Redesigning a Minibinder for Glutaredoxin 2

The target was bacterial glutaredoxin 2.

Target sequence: MKILYFKNDTCSVCKAIFPKIGNIAKQYDVNLEVIDVVKNPEVAGQKLIFTVPTIVFLEKGIELKRFSRNFSILEVQDFIERYNKIMSK

Starting binder sequence: NEEEEEEEEEEMIQILIKGVAALVAEFLKKNGESDKVQKFFAKIEKSDDPEKEMLKLLKKILKKAKSKKAKKFYKKILKAYKEILKEIKNN

Every structure and binding outcome described here was predicted by computation, not measured.

The first step put lysines in place of the binder's Glu9 and Glu10, and computed binding stayed about level. Glu9, on helix 1, had formed a salt bridge with target Lys89, whereas Lys9 only grazed target Ile86. Position 10 made no lasting contact either way. The bridge appeared dispensable, and the starting design remained the template, the best design so far.

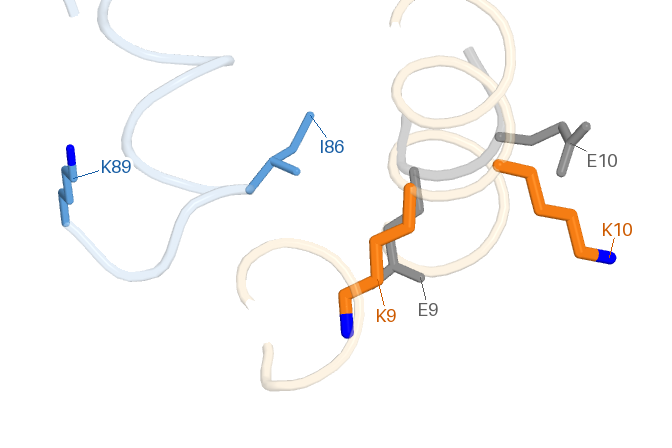
Lysines in place of Glu9 and Glu10, with target Ile86 and Lys89 (old side chains gray, new ones orange, target residues blue). Here and below, any dashes link polar atoms that lie close in one sampled model; a bond that most other predictions lack is treated as absent in the text.

Methionine in place of Ile84 and glutamate in place of Ile88 brought a large predicted loss. These helix 4 isoleucines had rested against target Glu59, Lys60 and Ile86, and the variant could not be placed reliably. A charge beside nonpolar Ile86 may have been costly, though neither swap was tested alone.

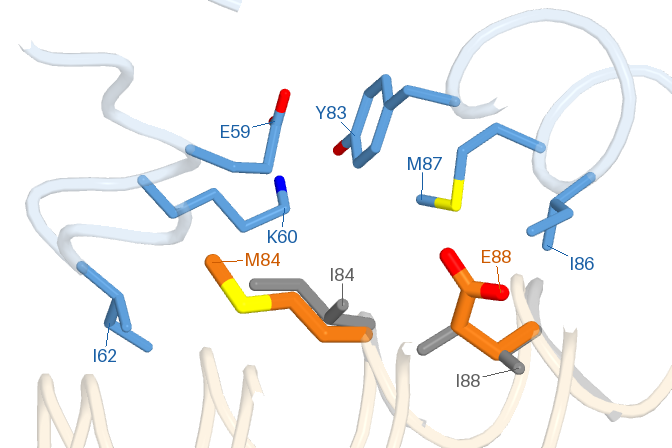
Methionine at 84 and glutamate at 88, overlaid on the template's pose, with target Glu59, Lys60, Ile86 and Met87.

With valines in place of Ile17 and Ala80 and lysine in place of Glu83, the modelled interaction got much weaker. Ile17 had no regular partner, but Ala80 and Glu83 had both touched target Lys60, the glutamate through a salt bridge. Reversing that charge probably introduced repulsion, although no dependable complex emerged to show it.

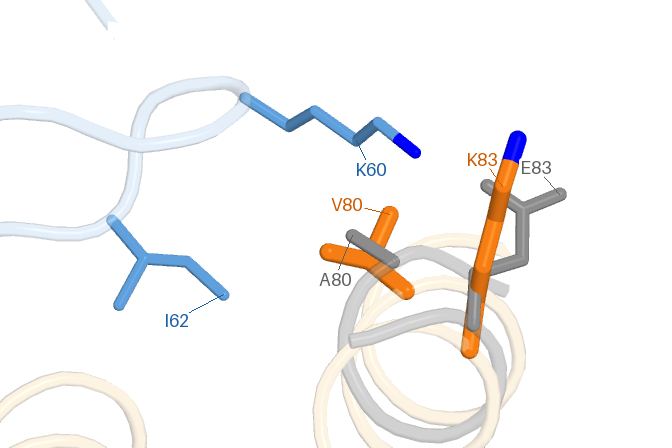
Valine at 80 and lysine at 83, with target Lys60 and Ile62.

Next came lysine in place of Glu5, leucine in place of Ala80 and arginine in place of Asn91. Computed binding went down sharply, leaving the binder's position uncertain. Leucine may have been too bulky beside target Lys60. The new positive charges also replaced residues near target Lys85 and Lys89, offering another explanation.

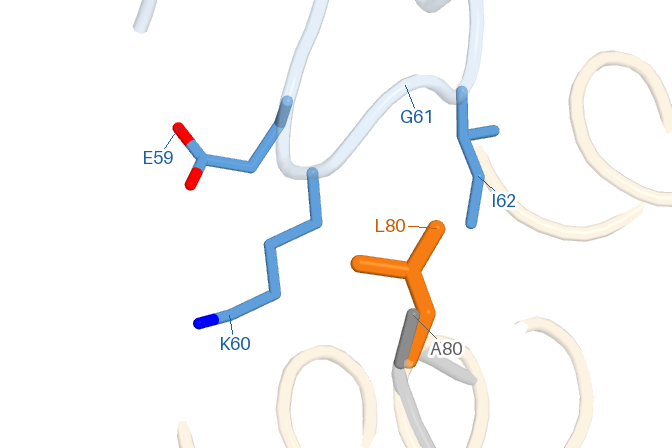
Leucine at 80, overlaid on the template's pose, with target Glu59 through Ile62.

Alanine in place of Leu16, leucine in place of Glu26 and proline in place of Glu83 were predicted to impair binding severely. No convincing arrangement was found. Alanine presumably lost Leu16's reach to target Ile62, while proline could not bridge to target Lys60 and tends to disrupt helices.

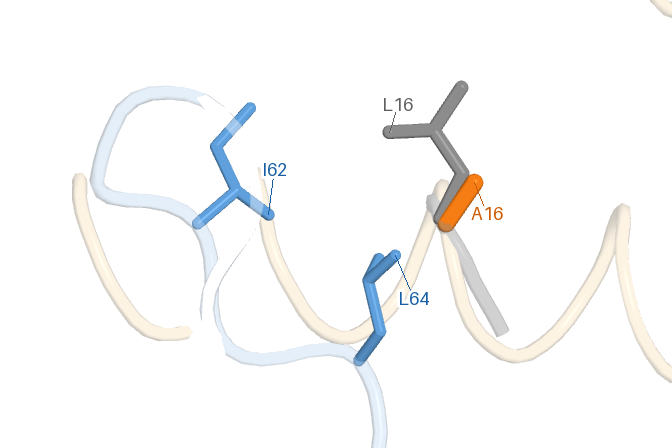
Alanine at 16, overlaid on the template's pose, with target Ile62 and Leu64.

Alanine in place of Glu5, methionine in place of Glu9 and aspartate in place of Glu26 left computed binding essentially unchanged. The bridge to target Lys89 disappeared again, as did Glu26's faint contact with target Gln46, and position 5 stayed marginal. These glutamates seemed to contribute little here, and the template was retained.

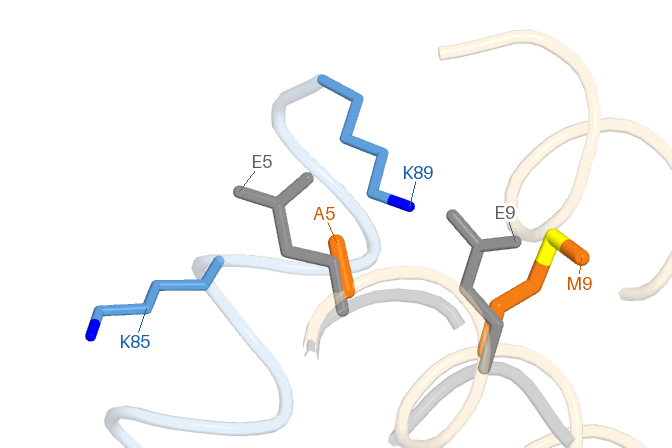
Methionine at 9 and alanine at 5, with target Lys85 and Lys89.

Valine in place of Ile15 and lysine in place of Leu23 gave neither a predicted gain nor a loss, and were not kept. Val15 still met target Leu64, while Lys23 preserved the contact with target Ile62 and added Gly61. Lysine's long hydrocarbon stem can plausibly stand in for leucine when its charged tip stays in water.

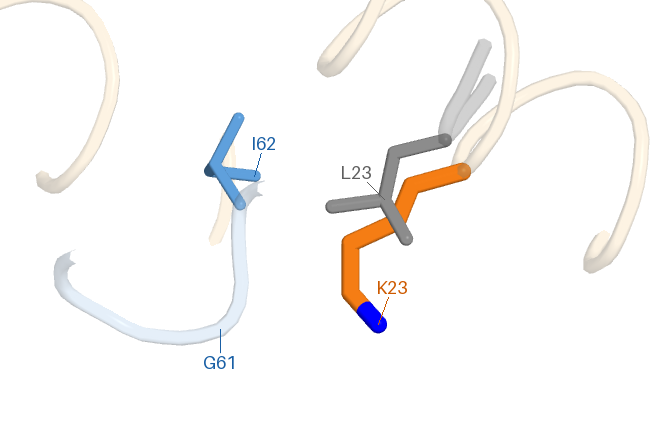
Lysine at 23, with target Gly61 and Ile62.

The following step put proline in place of Glu26, arginine in place of Lys30 and threonine in place of Ala80, and the modelled interaction became far weaker. Glu26 and Lys30 had only brushed target Gln46. Proline may have distorted helix 1, or branched threonine may have fitted poorly against target Lys60, but the complex was too uncertain to decide.

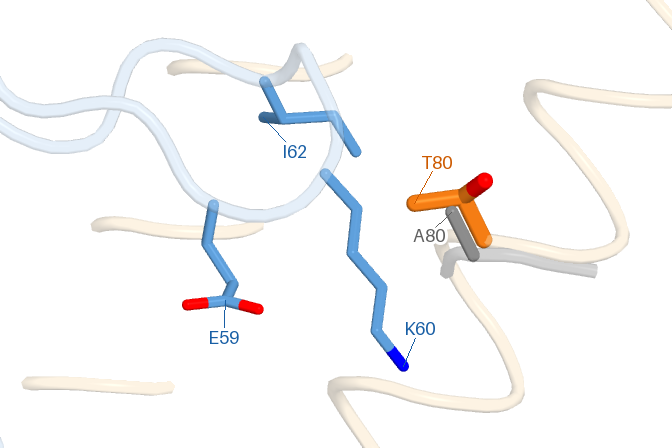
Threonine at 80, with target Glu59, Lys60 and Ile62.

Valine in place of Leu16 and alanine in place of Val20 sent computed binding steeply down. Both original side chains had leaned on target Ile62, and the variant had no trustworthy placement. Shortening them together probably left that hydrophobic residue poorly covered.

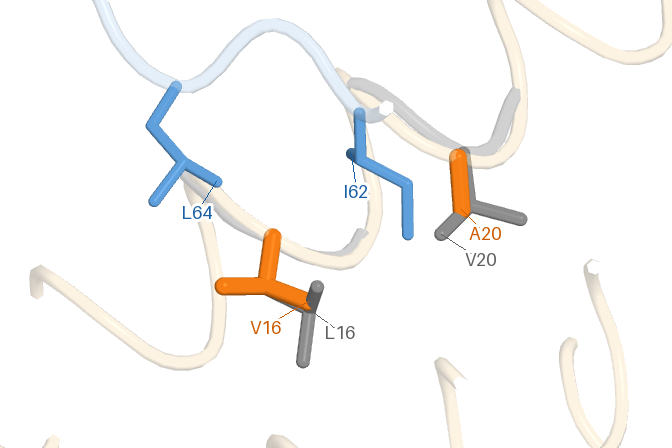
Valine at 16 and alanine at 20, overlaid on the template's pose, with target Ile62 and Leu64.

Leucine in place of Glu5, aspartate in place of Glu11 and proline in place of Asn91 produced a predicted loss. Glu11 had formed a salt bridge with target Arg82, and Asn91 had lain against target Lys89. Aspartate's shorter reach or proline's rigidity might have disturbed these contacts, though the new geometry was unreliable.

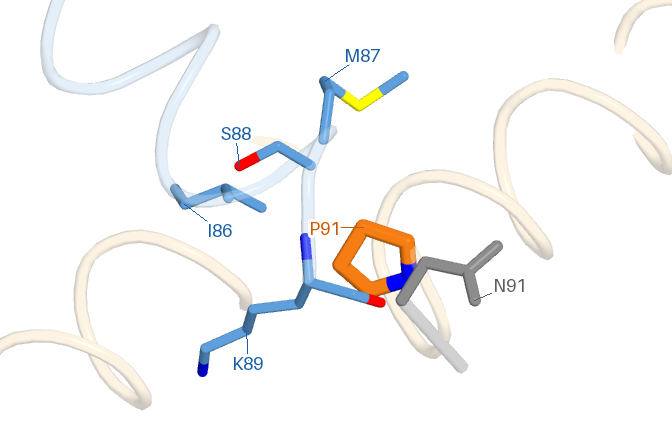
Proline at 91, with target Ile86 through Lys89.

Leucines in place of Glu8 and Ile15 were predicted to improve binding. Glu8 had scarcely reached target Arg82, Lys85 and Ile86, but Leu8 settled against all three, probably because the stems of arginine and lysine form a nonpolar surface with the isoleucine. Position 15 shifted from target Leu64 to Phe79, while the binder's Leu16 picked up Leu64. The two swaps shared the credit, and this variant became the template.

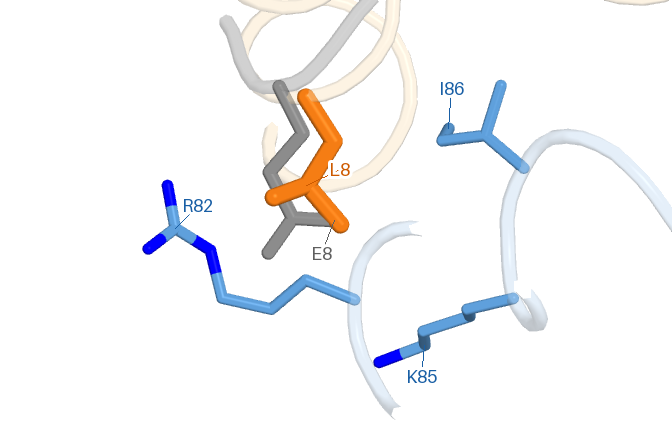
Leucine at 8, with target Arg82, Lys85 and Ile86.

On this template, leucine in place of Glu11, methionine in place of Leu15 and glycine in place of Ala80 made the modelled interaction much weaker. The bridge to target Arg82 vanished, position 15 traded target Phe79 for glancing contacts with Glu63 and Leu64, and Gly80 hardly reached target Lys60. Loosening at several sites together probably explained the loss.

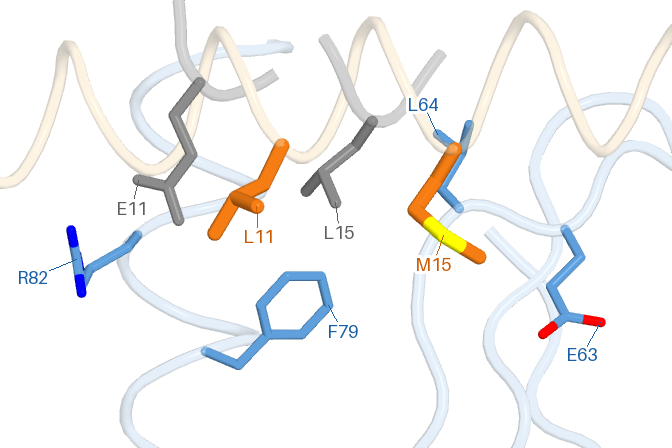
Methionine at 15 and leucine at 11, with target Glu63, Leu64, Phe79 and Arg82.

With methionine in place of Leu16 and valine in place of Leu23, computed binding went far down. Met16 only skimmed target Ile62 and Leu64, and Val23 likewise lost its hold on Ile62. The binder's Ile84 gained contact with Ile62, apparently too little to compensate for looser packing along this target strand.

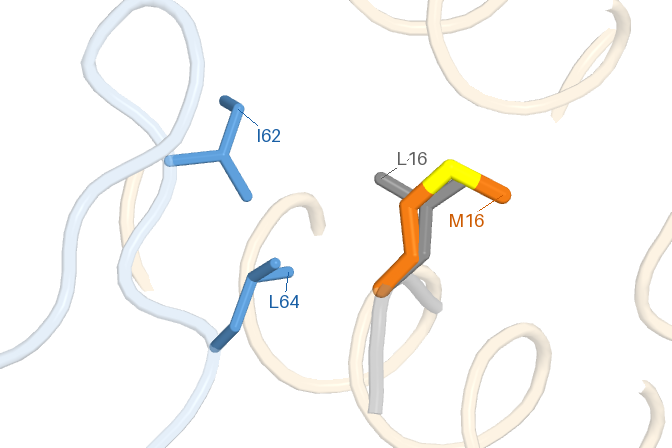
Methionine at 16, with target Ile62 and Leu64.

Isoleucine in place of Leu15, methionine in place of Ile61 and lysine in place of Glu87 gave a large predicted loss. Position 15 returned from target Phe79 to Leu64, position 61 stayed off the interface, and Lys87 still touched target Met87. These modest changes did not explain the size of the loss.

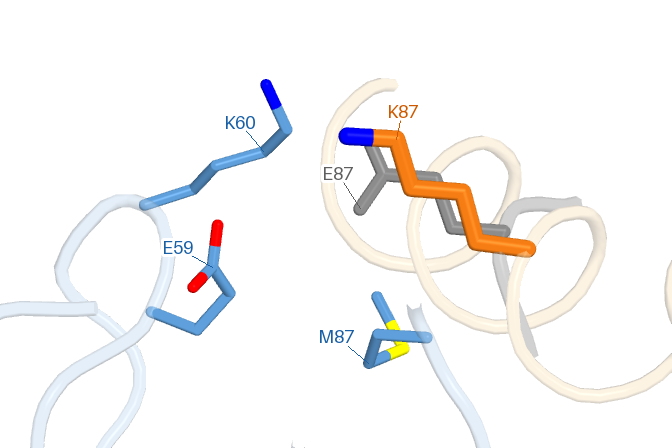
Lysine at 87, with target Glu59, Lys60 and Met87.

Lysines in place of Ala22 and Glu53, with methionine in place of Glu87, made computed binding go up. Unlike the alanine, Lys22 reached the target, forming a salt bridge with Glu63 despite lying near the like-charged Arg66. Methionine at 87 kept the contact with target Met87 and lay against target Glu59, plausibly relieving repulsion between two glutamates. Position 53 made no steady contact. Elsewhere, Ile84 gained target Ile62 and Ala80 left target Lys60. All three swaps entered the template.

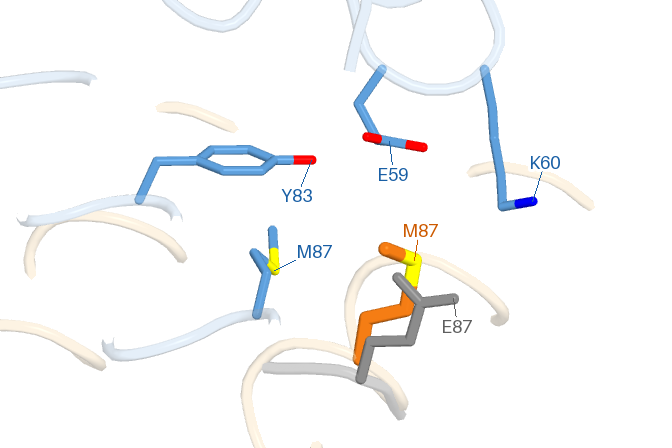
Methionine at 87, with target Glu59, Lys60, Tyr83 and Met87.

With lysine in place of Glu9, alanine in place of Val20 and arginine in place of Lys29, the modelled interaction got stronger. Position 9 exchanged its bridge to target Lys89 for packing against target Ile86, Ala20 kept only a light touch on target Ile62, and Arg29 just reached target Gln46 and Leu48. Along the same helix, Glu26 gained a salt bridge with target Lys47, Leu15 moved from target Phe79 to Leu64, and Met12 lost target Arg82 and Ile86. Lys9 had earlier accompanied no change and Ala20 a large loss, so the gain may have reflected a resettling of helix 1 in this template. All three swaps were kept.

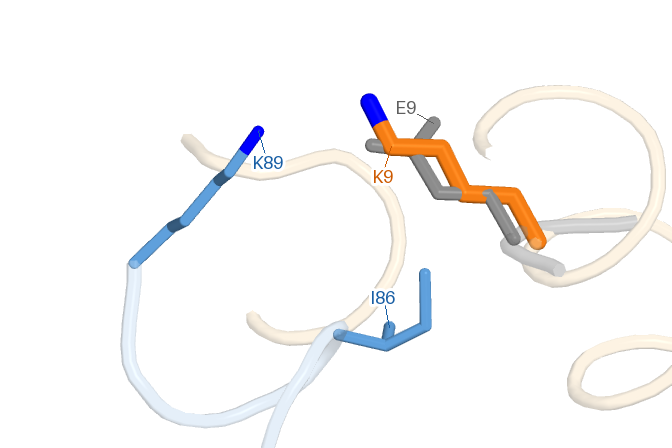
Lysine at 9, with target Ile86 and Lys89.

This last variant was the best overall, with far stronger computed binding than the starting design. It carried Leu8, Lys9, Leu15, Ala20, Lys22, Arg29, Lys53 and Met87.

Final binder sequence: NEEEEEELKEEMIQLLIKGAAKLVAEFLRKNGESDKVQKFFAKIEKSDDPEKKMLKLLKKILKKAKSKKAKKFYKKILKAYKEILKMIKNN

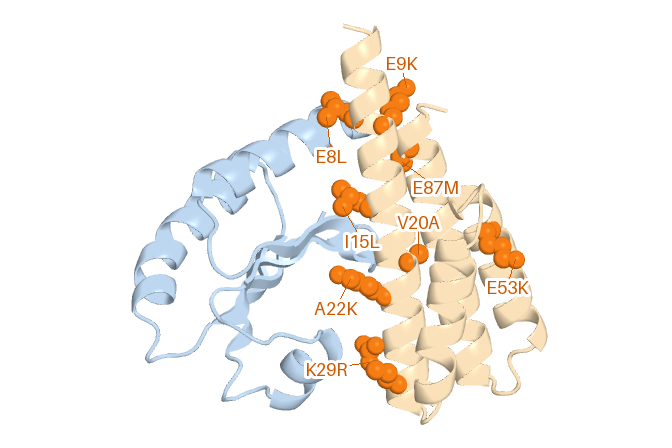
The final complex, with the target pale blue, the binder pale orange and side chains differing from the start as orange spheres.

The predictions favored a binder that presented nonpolar side chains from helices 1 and 4. Leucines at 15, 16 and 23 covered the target strand bearing Ile62 and Leu64, helped by Ile84. Leu8, Met12, Met87 and Ile88 of the binder met the target helix from Arg82 to Met87. Complementary charges accompanied this packing, with the binder's Glu5, Glu11, Lys22, Glu26 and Glu83 pairing respectively with target Lys89, Arg82, Glu63, Lys47 and Lys60.

Because swaps always came in groups, the cautions were inferences. The predictions favored keeping leucine at 16, alanine at 80 and glutamate at 11 and 83, since every variant that replaced one of them fared worse. They also argued against proline within the helices, a charge at 88, and an acidic side chain at 87 beside target Glu59.